The surface this antibody covers is a patch of helices and connecting loops, dotted with acidic residues and broken by small greasy stretches. It belongs to an MmcQ/YjbR family DNA-binding protein. The binder is an Fv, a heavy and a light variable domain, and both chains reach the patch. Everything said here about structure or binding was computed, and none of it was measured.

Target sequence: MADWYDVARIAAALPETDEQTPRTWRVRKKRIAWERPLRKADLAALGADAPTGDILGVRVSDEGVKLALVADDPAVYFTTPHFDGYPIVLIRLAAIEPDELEELVTEAWLTQAPATLVEKFLADVQ

Parent sequence at the start, heavy then light: VH: EVQLEESGGGLVTPGGSLRLSCAASGYSINSKGMSWVRQTPEKRLEWVAFIKRDGSDTSYPDTVKGRFTISRDDAKNTLYLQMSSLQSEDTAMYYCTRGLILGSFYWGRGTTLTVSS VL: QAVVTQESALTTSPGETVTLTCRSSTGAVTEYHFANWVQEKPDHLFTGLIGATSYRHAGVPVRFSGSLIGGKAALTITGAQTEDEAIYFCALLYDKIFVFGGGTKLTVL

The predicted pose of the binder on its target:
């Protein structure tokens, strides 16, 4: 199971990614992952199904990816009406495996990083 | 690391029944939804069954609905496809795969079902 | 029932960029068709490459990318390699049922 140390470790391995605001990770100035606790409106919308514990918001490439993740693995991934139409998925941090978290955060980075930085990163990992 | 191995295929006469199995290793089958896909002799791929990770929902195309049942045994880390009222058009190579709407990198190697008189 | 159509065959060369397309008989392909791309190599070796239009599965080389182009789902291989010679199937979701295309045979010469 993953925790905030895992998120920080994964993000630290990604080029030009920083945590200038606690538990918010950005490549250059673009947010890829952040702590996103449920707000009152979220709790009202989710009702008895509202997860407890630490919640990570992660950028995905589009809303279709978000919907597929939620449909395929609702124990890990969810959303709220606040995020309808936005390419952002919410993650129950204690429920995701660290290897899966690494894949997801890396994909978020790939979608937000400048093209030249992405090309260098992919060349180095290949 | 993740491996899926189908078994239980064979030769069956029309109207017969057979159960396919898919043994998983390198992950727990209750961590993701699972699917069965078949490739016909004409090389067409057809999705045939889906089960959610908790077993709460299953889905089938009309061509197999009522004849095929997907199930899982979490203790044995094994996915099943129970097939009945088999017809010649069910002849295919059957694959299990991890995932449903998002799909998955991991597919099994397949097991062959032949329905013939 | 919806029909999913792919090019029957394409030929490319090592280092070239090639794009495979996936068309729906019902109209434009959208993100709500959740396009999947699957690779078949000899001896019935199937690998899922892309899901939900653009999600690259772990283990898939980054030269593979998925998108929507001109109302079709597209699989682009940027810098094709000889090992990319394979059959590529797309699948689109209709009413909780995936429908596969007929597959595109990609030759890399």
């Amino acid at each position: 199971m993953a925790d905030w140390y895992d998120v920080a470790r994964i993000a630290a391995a990604l080029p030009e990614t920083d945590e200038q605001t606690p538990r918010t990770w950005r490549v250059r100035k673009k947010r890829i992952a952040w702590e996103r606790p449920l707000r009152k409106a979220d709790l009202a919308a989710l009702g008895a199904d509202a997860p407890t514990g630490d919640i990570l918001g992660v950028r995905v490439s589009d809303e279709g990816v978000k919907l597929a993740l939620v449909a395929d693995d609702p124990a890990v991934y969810f959303t709220t009406p606040h995020f309808d139409g936005y390419p952002i998925v919410l993650i129950r941090l204690a429920a995701i495996e660290p290897d899966e978290l690494e894949e997801l955060v890396t994909e978020a980075w790939l979608t937000q990083a400048p093209a030249t930085l992405v090309e260098k990163f992919l060349a180095d990992v290949q | 690391e993740v491996q899926l191995e189908e078994s239980g295929g064979g030769l069956v006469t029309p109207g017969g029944s057979l159960r396919l199995s898919c043994a998983a290793s390198g992950y727990s089958i209750n961590s993701k939804g699972m699917s069965w896909v078949r490739q016909t002799p004409e090389k067409r791929l057809e999705w045939v069954a889906f089960i959610k990770r908790d077993g709460s929902d299953t889905s089938y195309p009309d061509t197999v609905k009522g004849r095929f049942t997907i199930s899982r045994d979490d203790a044995k880390n094994t996915l099943y496809l129970q097939m009945s009222s088999l017809q010649s058009e069910d002849t295919a190579m059957y694959y299990c795969t991890r995932g449903l709407i998002l799909g998955s990198f991991y597919w099994g190697r397949g097991t062959t079902l032949t329905v013939s008189s | 029932q919806a029909v999913v159509t792919q090019e029957s065959a394409l030929t490319t060369s090592p280092g070239e960029t090639v794009t495979l397309t996936c068309r729906s008989s019902t109209g434009a392909v959208t993100e709500y068709h959740f396009a999947n791309w699957v690779q078949e190599k000899p001896d019935h070796l199937f690998t899922g490459l892309i899901g939900a239009t653009s999600y690259r599965h772990a283990g898939v080389p980054v030269r593979f990318s998925g998108s929507l182009i001109g109302g079709k789902a597209a699989l682009t291989i940027t810098g094709a390699q000889t090992e990319d010679e394979a059959i590529y199937f797309c699948a689109l979701l209709y009413d909780k049922i995936f429908v596969f295309g007929g597959g595109t045979k990609l030759t890399v010469l």

Residues were numbered straight along each chain. On the target, D72, D73 and E100 faced mainly the heavy chain, while S61 to L67, E103 and E107 faced mainly the light chain. A68 lay between them, touched by both. At the start, heavy K32 paired with D73 and E100, heavy L100, I101 and L102 made backbone hydrogen bonds to D72, and light Y32, F34 and Y55 covered the greasy stretch around V65, L67 and A68.

## Round 1: heavy S28D, S31L, G33S, K52Q

Four substitutions went into the first two heavy loops. S28 and K52 had no steady contact with the target, S31 only grazed D73, and G33 only grazed D72.

The set was worth a look, because it was predicted to improve binding to the target, by a clear margin. In the model, the S33 side chain hydrogen-bonded to the backbone of D72, and the Q52 side chain did the same with A71. L31 made only light contacts, and D28 made none that lasted. The two new hydrogen bonds probably helped, though four changes came together. All four were carried into the parent sequence.

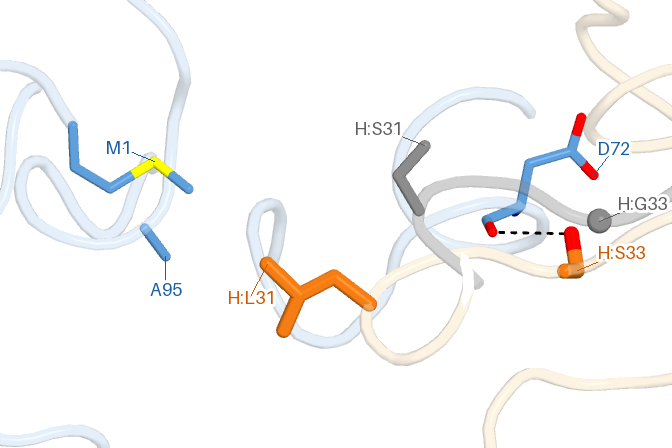
Heavy S31L and G33S near target M1, D72 and A95, with old side chains in gray, new ones in orange and target residues in blue. Each close-up shows one of several predicted models, with close polar atoms joined by dashes; a bond that most other predictions lack is treated as absent in the text.

## Round 2: heavy R53V, R98K, L100N and light H57K

In the parent sequence, heavy R53 now lay against A75, and R98 formed salt bridges with D73 and E100. L100 held D72 through its backbone, and light H57 just reached E103.

Scoring the four together suggested much poorer binding to the target, and the parent sequence stood. The model found no placement it could trust, so there were no new contacts to read. K98 kept its positive charge, so lost charge at that position can't be the explanation, and the set doesn't show which change did the harm.

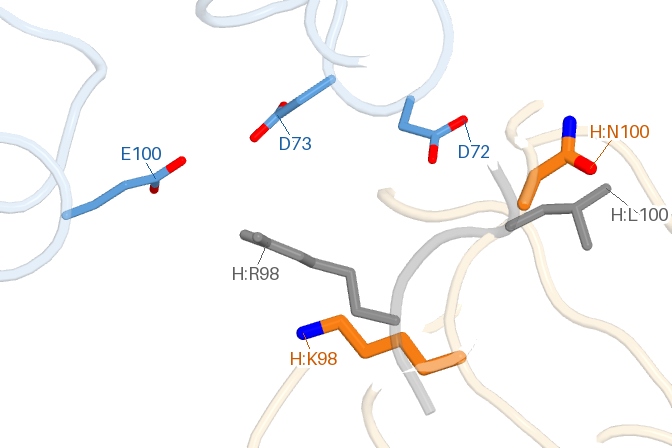
Heavy L100N and R98K near target D72, D73 and E100.

## Round 3: heavy I101F and light Y32E, Y55D, R56G

Heavy I101 sat against A68 and A71, with a backbone hydrogen bond to D72. Light Y32 covered L67, Y55 covered V65, L69 and L104, and R56 paired with E107.

Upon these substitutions, the complex with the target was predicted to form far less readily, and the parent sequence was kept. No dependable pose came out. Two new acids on an already acidic surface, one of them replacing a tyrosine that covered greasy residues, may well have contributed.

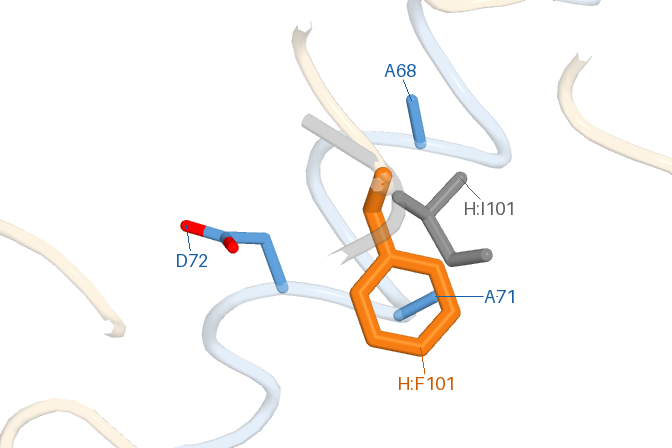
Heavy I101F near target A68, A71 and D72.

## Round 4: heavy R98P, L102E and light Y55F, R56E

Heavy R98 still bridged D73 and E100. L102 packed among A68, L69 and D72 and hydrogen-bonded to D72 through its backbone. Light Y55 and R56 had the roles just described.

This set was worth a look, because it was predicted to impair binding to the target severely. The parent sequence stayed put. The modelled complex was too uncertain to show what the new residues touched. Charge offers a likely reason: two arginines that had paired with target acids were gone, and E56 would have faced E107 with a like charge.

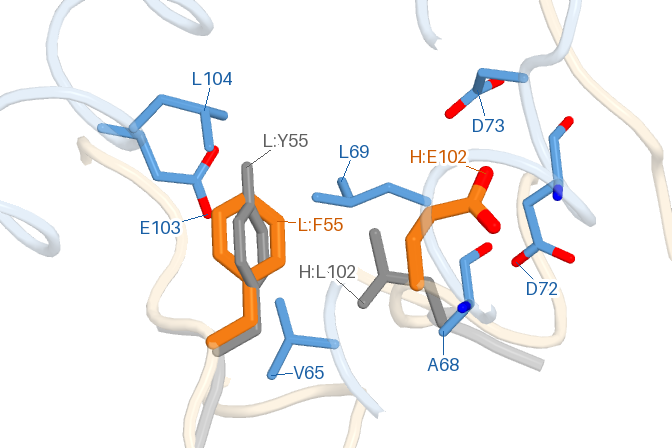
Light Y55F and heavy L102E, laid onto the earlier design's pose, near target V65, A68, L69, D72, D73, E103 and L104.

## Round 5: heavy L100P, I101V and light E31A, F34W

L100 and I101 both held D72 through their backbones. Light F34 nestled against G64, L67 and A68. Light E31 packed on G64 but sat close to D62, another acid.

Scoring this combination suggested far poorer binding to the target, so nothing was carried forward. Again the binder had no settled position. One suspect is P100, since proline has no backbone N–H to offer and restricts the loop, but the other three changes could each have mattered.

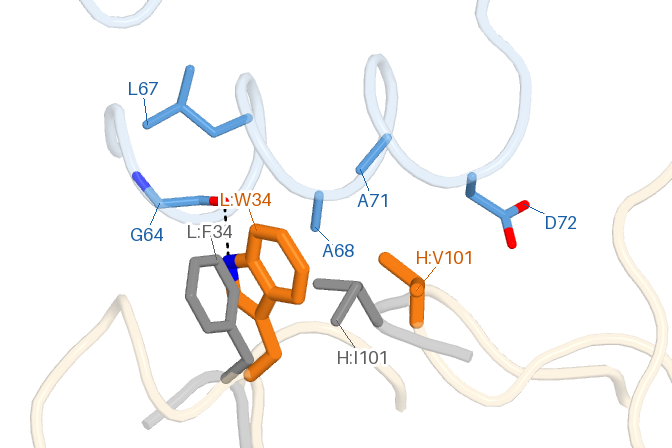
Light F34W and heavy I101V near target G64, L67, A68, A71 and D72.

## Round 6: heavy L102I and light F34M, Y55S, R56I

These positions were familiar: L102 on A68, L69 and D72; F34 on G64, L67 and A68; Y55 on V65, L69 and L104; and R56 paired with E107.

Upon the four substitutions, the complex was predicted to form much less readily, and the parent sequence went on unchanged. The model offered no reliable contacts. The light chain had given up two aromatic rings and a positive charge at once, which plausibly weakened its hold.

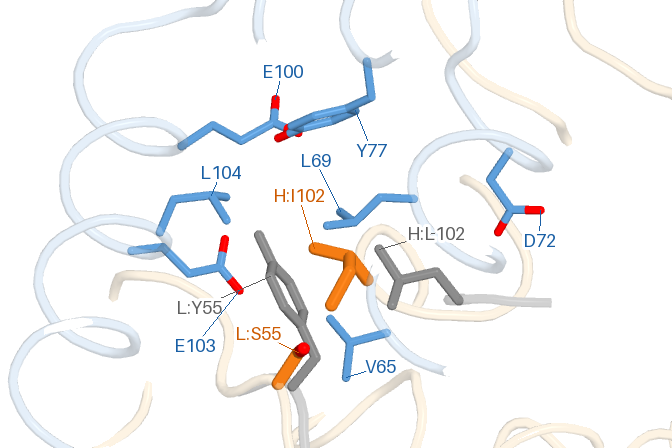
Heavy L102I and light Y55S, laid onto the earlier design's pose, near target V65, L69, D72, Y77, E100, E103 and L104.

## Round 7: heavy K32D

This was a single substitution. K32 formed a salt bridge with E100 in the parent sequence.

K32D was worth a look, because on its own it was predicted to impair binding to the target heavily. K32 was retained. The model couldn't place the variant with confidence. The likely reason is simple: an acid replaced a base that had been facing an acid.

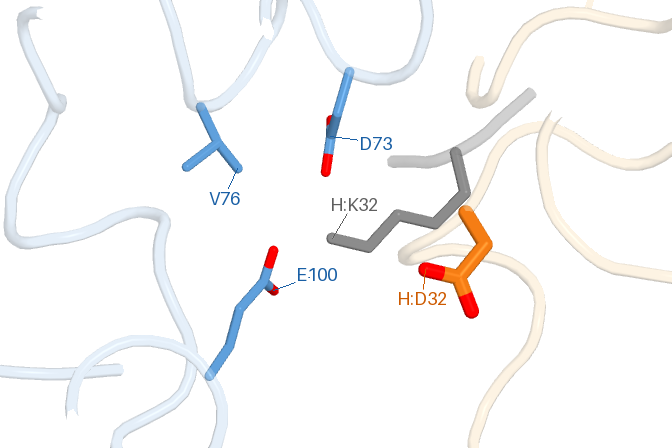
Heavy K32D near target D73, V76 and E100.

## Round 8: heavy G103S and light F34G, S54D, Y55I

Heavy G103 gave D72 another backbone hydrogen bond, and light S54 hydrogen-bonded to S61. F34 and Y55 covered their greasy neighbors as before.

Scoring the set suggested far poorer binding to the target, leaving the parent sequence as it was. No trustworthy arrangement emerged. F34G removed an entire aromatic side chain from the G64, L67 and A68 surface, a probable part of the loss, though not one this round could isolate.

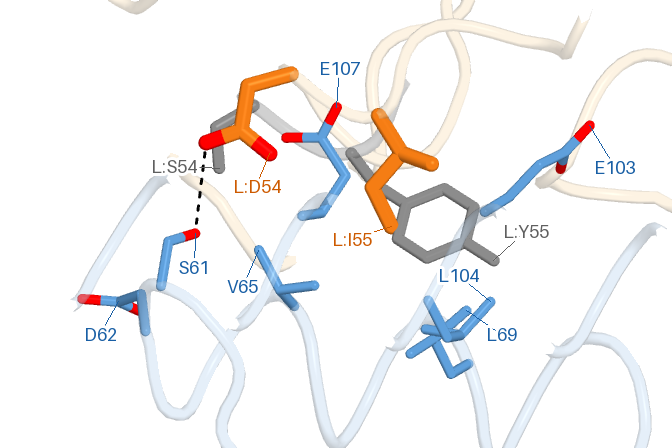
Light Y55I and S54D near target S61, D62, V65, L69, E103, L104 and E107.

## Round 9: heavy S33A, Q52M, G99E and light S54G

Three of these residues used their side chains for hydrogen bonds: S33 to the backbone of D72, Q52 to the backbone of A71, and light S54 to S61. Heavy G99 came only lightly against D72.

Upon these substitutions, the complex was predicted to form far less readily, and the parent sequence held. The new side chains had no well-defined partners in the model. Alanine, methionine and glycine can't replace those side-chain hydrogen bonds, which may explain part of the drop.

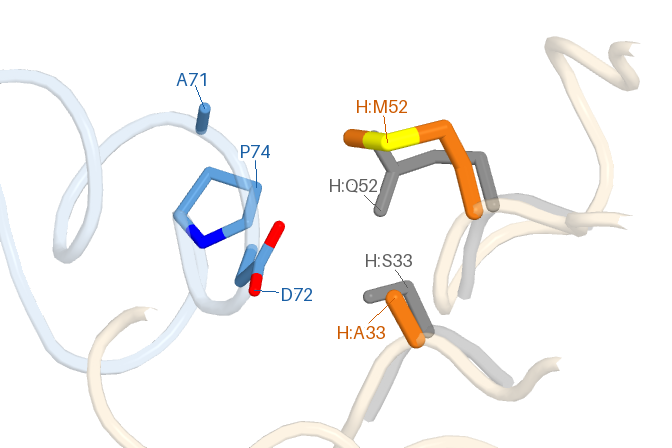
Heavy Q52M and S33A, laid onto the earlier design's pose, near target A71, D72 and P74.

## Round 10: light H57L

Light H57 had just a marginal contact with E103.

H57L was worth a look, because this one change was predicted to impair binding to the target greatly. H57 stayed in the parent sequence. The model gave no confident pose for the variant, and so slight a contact doesn't explain so large an effect.

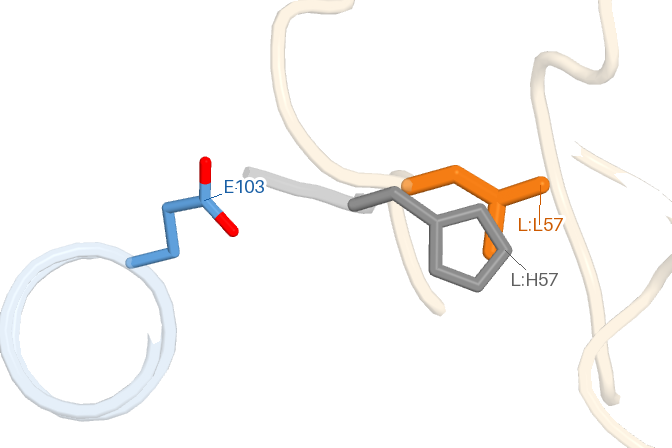
Light H57L near target E103.

## Round 11: light S54R

Light S54 hydrogen-bonded to S61, with the acid D62 next door.

Scoring S54R suggested poorer binding to the target, a plain loss rather than a collapse, and serine was kept. This time there was a pose to read: R54 lay against S61 and formed a salt bridge with D62. An apparently favorable charge pair had been gained, so the contacts alone don't account for the result.

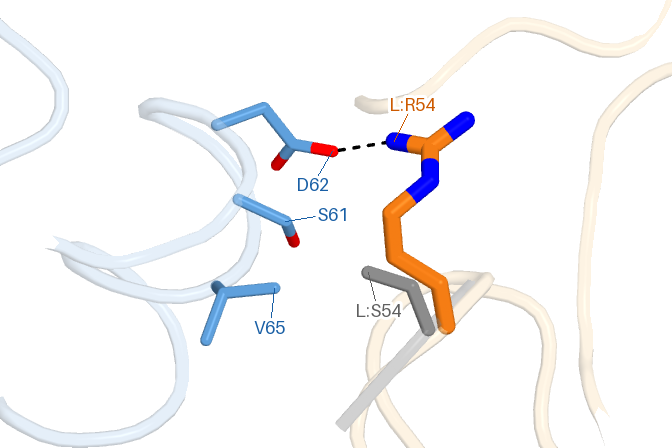
Light S54R near target S61, D62 and V65.

## Round 12: light Y32Q

Light Y32 lay over L67.

Upon Y32Q, the complex was predicted to form less readily, again by a plain margin, and tyrosine remained. Q32 had no steady contact with the target. Glutamine is polar and has no ring, so it was probably a poor substitute against a leucine.

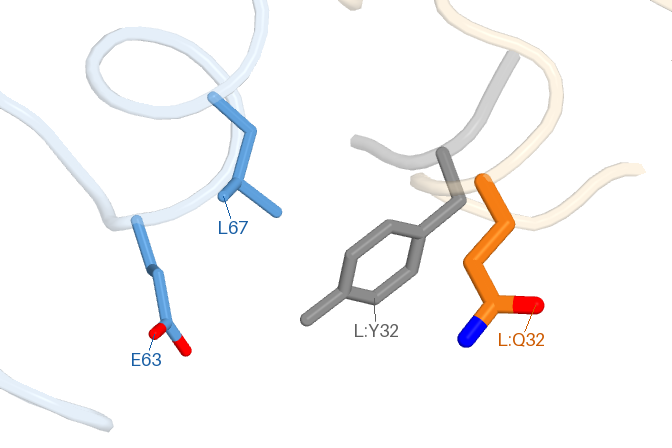
Light Y32Q near target E63 and L67.

## Round 13: heavy R98Q

Heavy R98 bridged D73 and E100.

R98Q was worth a look, because it was predicted to impair binding to the target, clearly but not drastically. The parent sequence kept its arginine. Q98 touched nothing steadily. Heavy R53 picked up a salt bridge with D73, and light E31 gained a hydrogen bond to the backbone of E63, while heavy G103 lost its bond to D72. Neutral glutamine can't form a salt bridge, and the gains elsewhere apparently didn't make up for that.

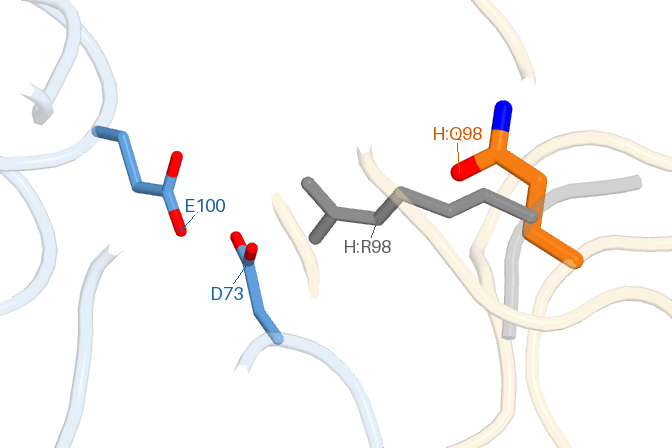
Heavy R98Q near target D73 and E100.

## Round 14: light E31I

Light E31 packed on G64 while sitting close to D62, like charge near like charge.

Scoring E31I suggested far better binding to the target, and this single substitution joined the parent sequence. I31 packed on D62, E63 and G64, and heavy K32 regained its salt bridge with D73. Removing a negative charge from an acidic neighborhood is the likeliest reason.

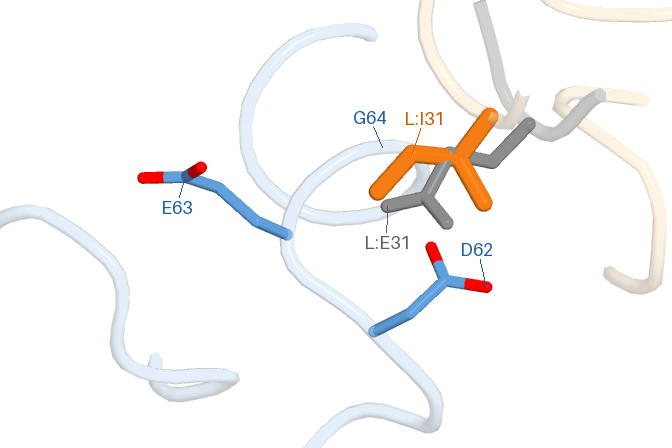
Light E31I near target D62, E63 and G64.

## Round 15: heavy D28F, K32R, R98Q and light Y32R

Heavy K32 and R98 both now paired with D73 and E100. Light Y32 hydrogen-bonded to E63 and covered L67. Heavy D28 had no steady contact.

Upon these four substitutions, the complex was predicted to form far less readily, so the parent sequence remained that of round 14. The model didn't settle on a pose. R98Q had already looked harmful alone, and losing that charge again probably contributed, but the share of each change is unknown.

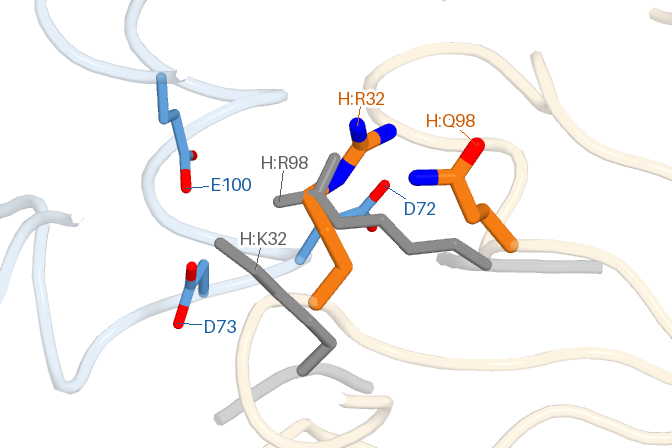
Heavy K32R and R98Q, laid onto the earlier design's pose, near target D72, D73 and E100.

## Where the rounds ended

The overall best was the round 14 design: the starting antibody plus heavy S28D, S31L, G33S and K52Q, and light E31I. It was predicted to bind far better than the start, with a confidently modelled interface.

Final sequence, heavy then light: VH: EVQLEESGGGLVTPGGSLRLSCAASGYDINLKSMSWVRQTPEKRLEWVAFIQRDGSDTSYPDTVKGRFTISRDDAKNTLYLQMSSLQSEDTAMYYCTRGLILGSFYWGRGTTLTVSS VL: QAVVTQESALTTSPGETVTLTCRSSTGAVTIYHFANWVQEKPDHLFTGLIGATSYRHAGVPVRFSGSLIGGKAALTITGAQTEDEAIYFCALLYDKIFVFGGGTKLTVL

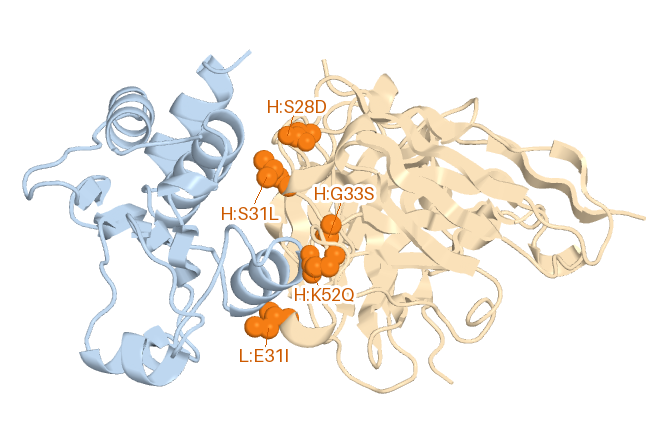
The whole final complex, with the target in pale blue, the binder in pale orange and the side chains that differ from the start as orange spheres.

## What this target wants from a binder

The predictions favor positive charge from the heavy chain opposite D73 and E100. K32 and R98 supply it, and K32D and R98Q each looked worse alone. Lysine at 98 and arginine at 32 were tried only in losing sets, so neither has been judged fairly.

Around D72 and A71, the predictions favor small or polar side chains that can hydrogen-bond, such as heavy S33 and Q52, although both arrived in a group. The third heavy loop, L100 to G103, holds D72 through its backbone, with I101 and L102 also covering A68. Every change there came in a losing set, so caution is wiser than a firm rule.

On the light chain, an aromatic residue at 32 suits L67, and Y32Q alone looked worse. F34 and Y55 cover similar greasy ground, but their replacements were never tested singly. Position 31, beside D62 and E63, favors an uncharged, greasy isoleucine over an acid. S54 is best left small and polar: even an arginine that reached D62 was predicted to cost binding. H57 is best left alone too, for reasons the contacts don't reveal.

Above all, the predictions advise against placing acids where the target is already acidic, and against giving up the bases that answer them.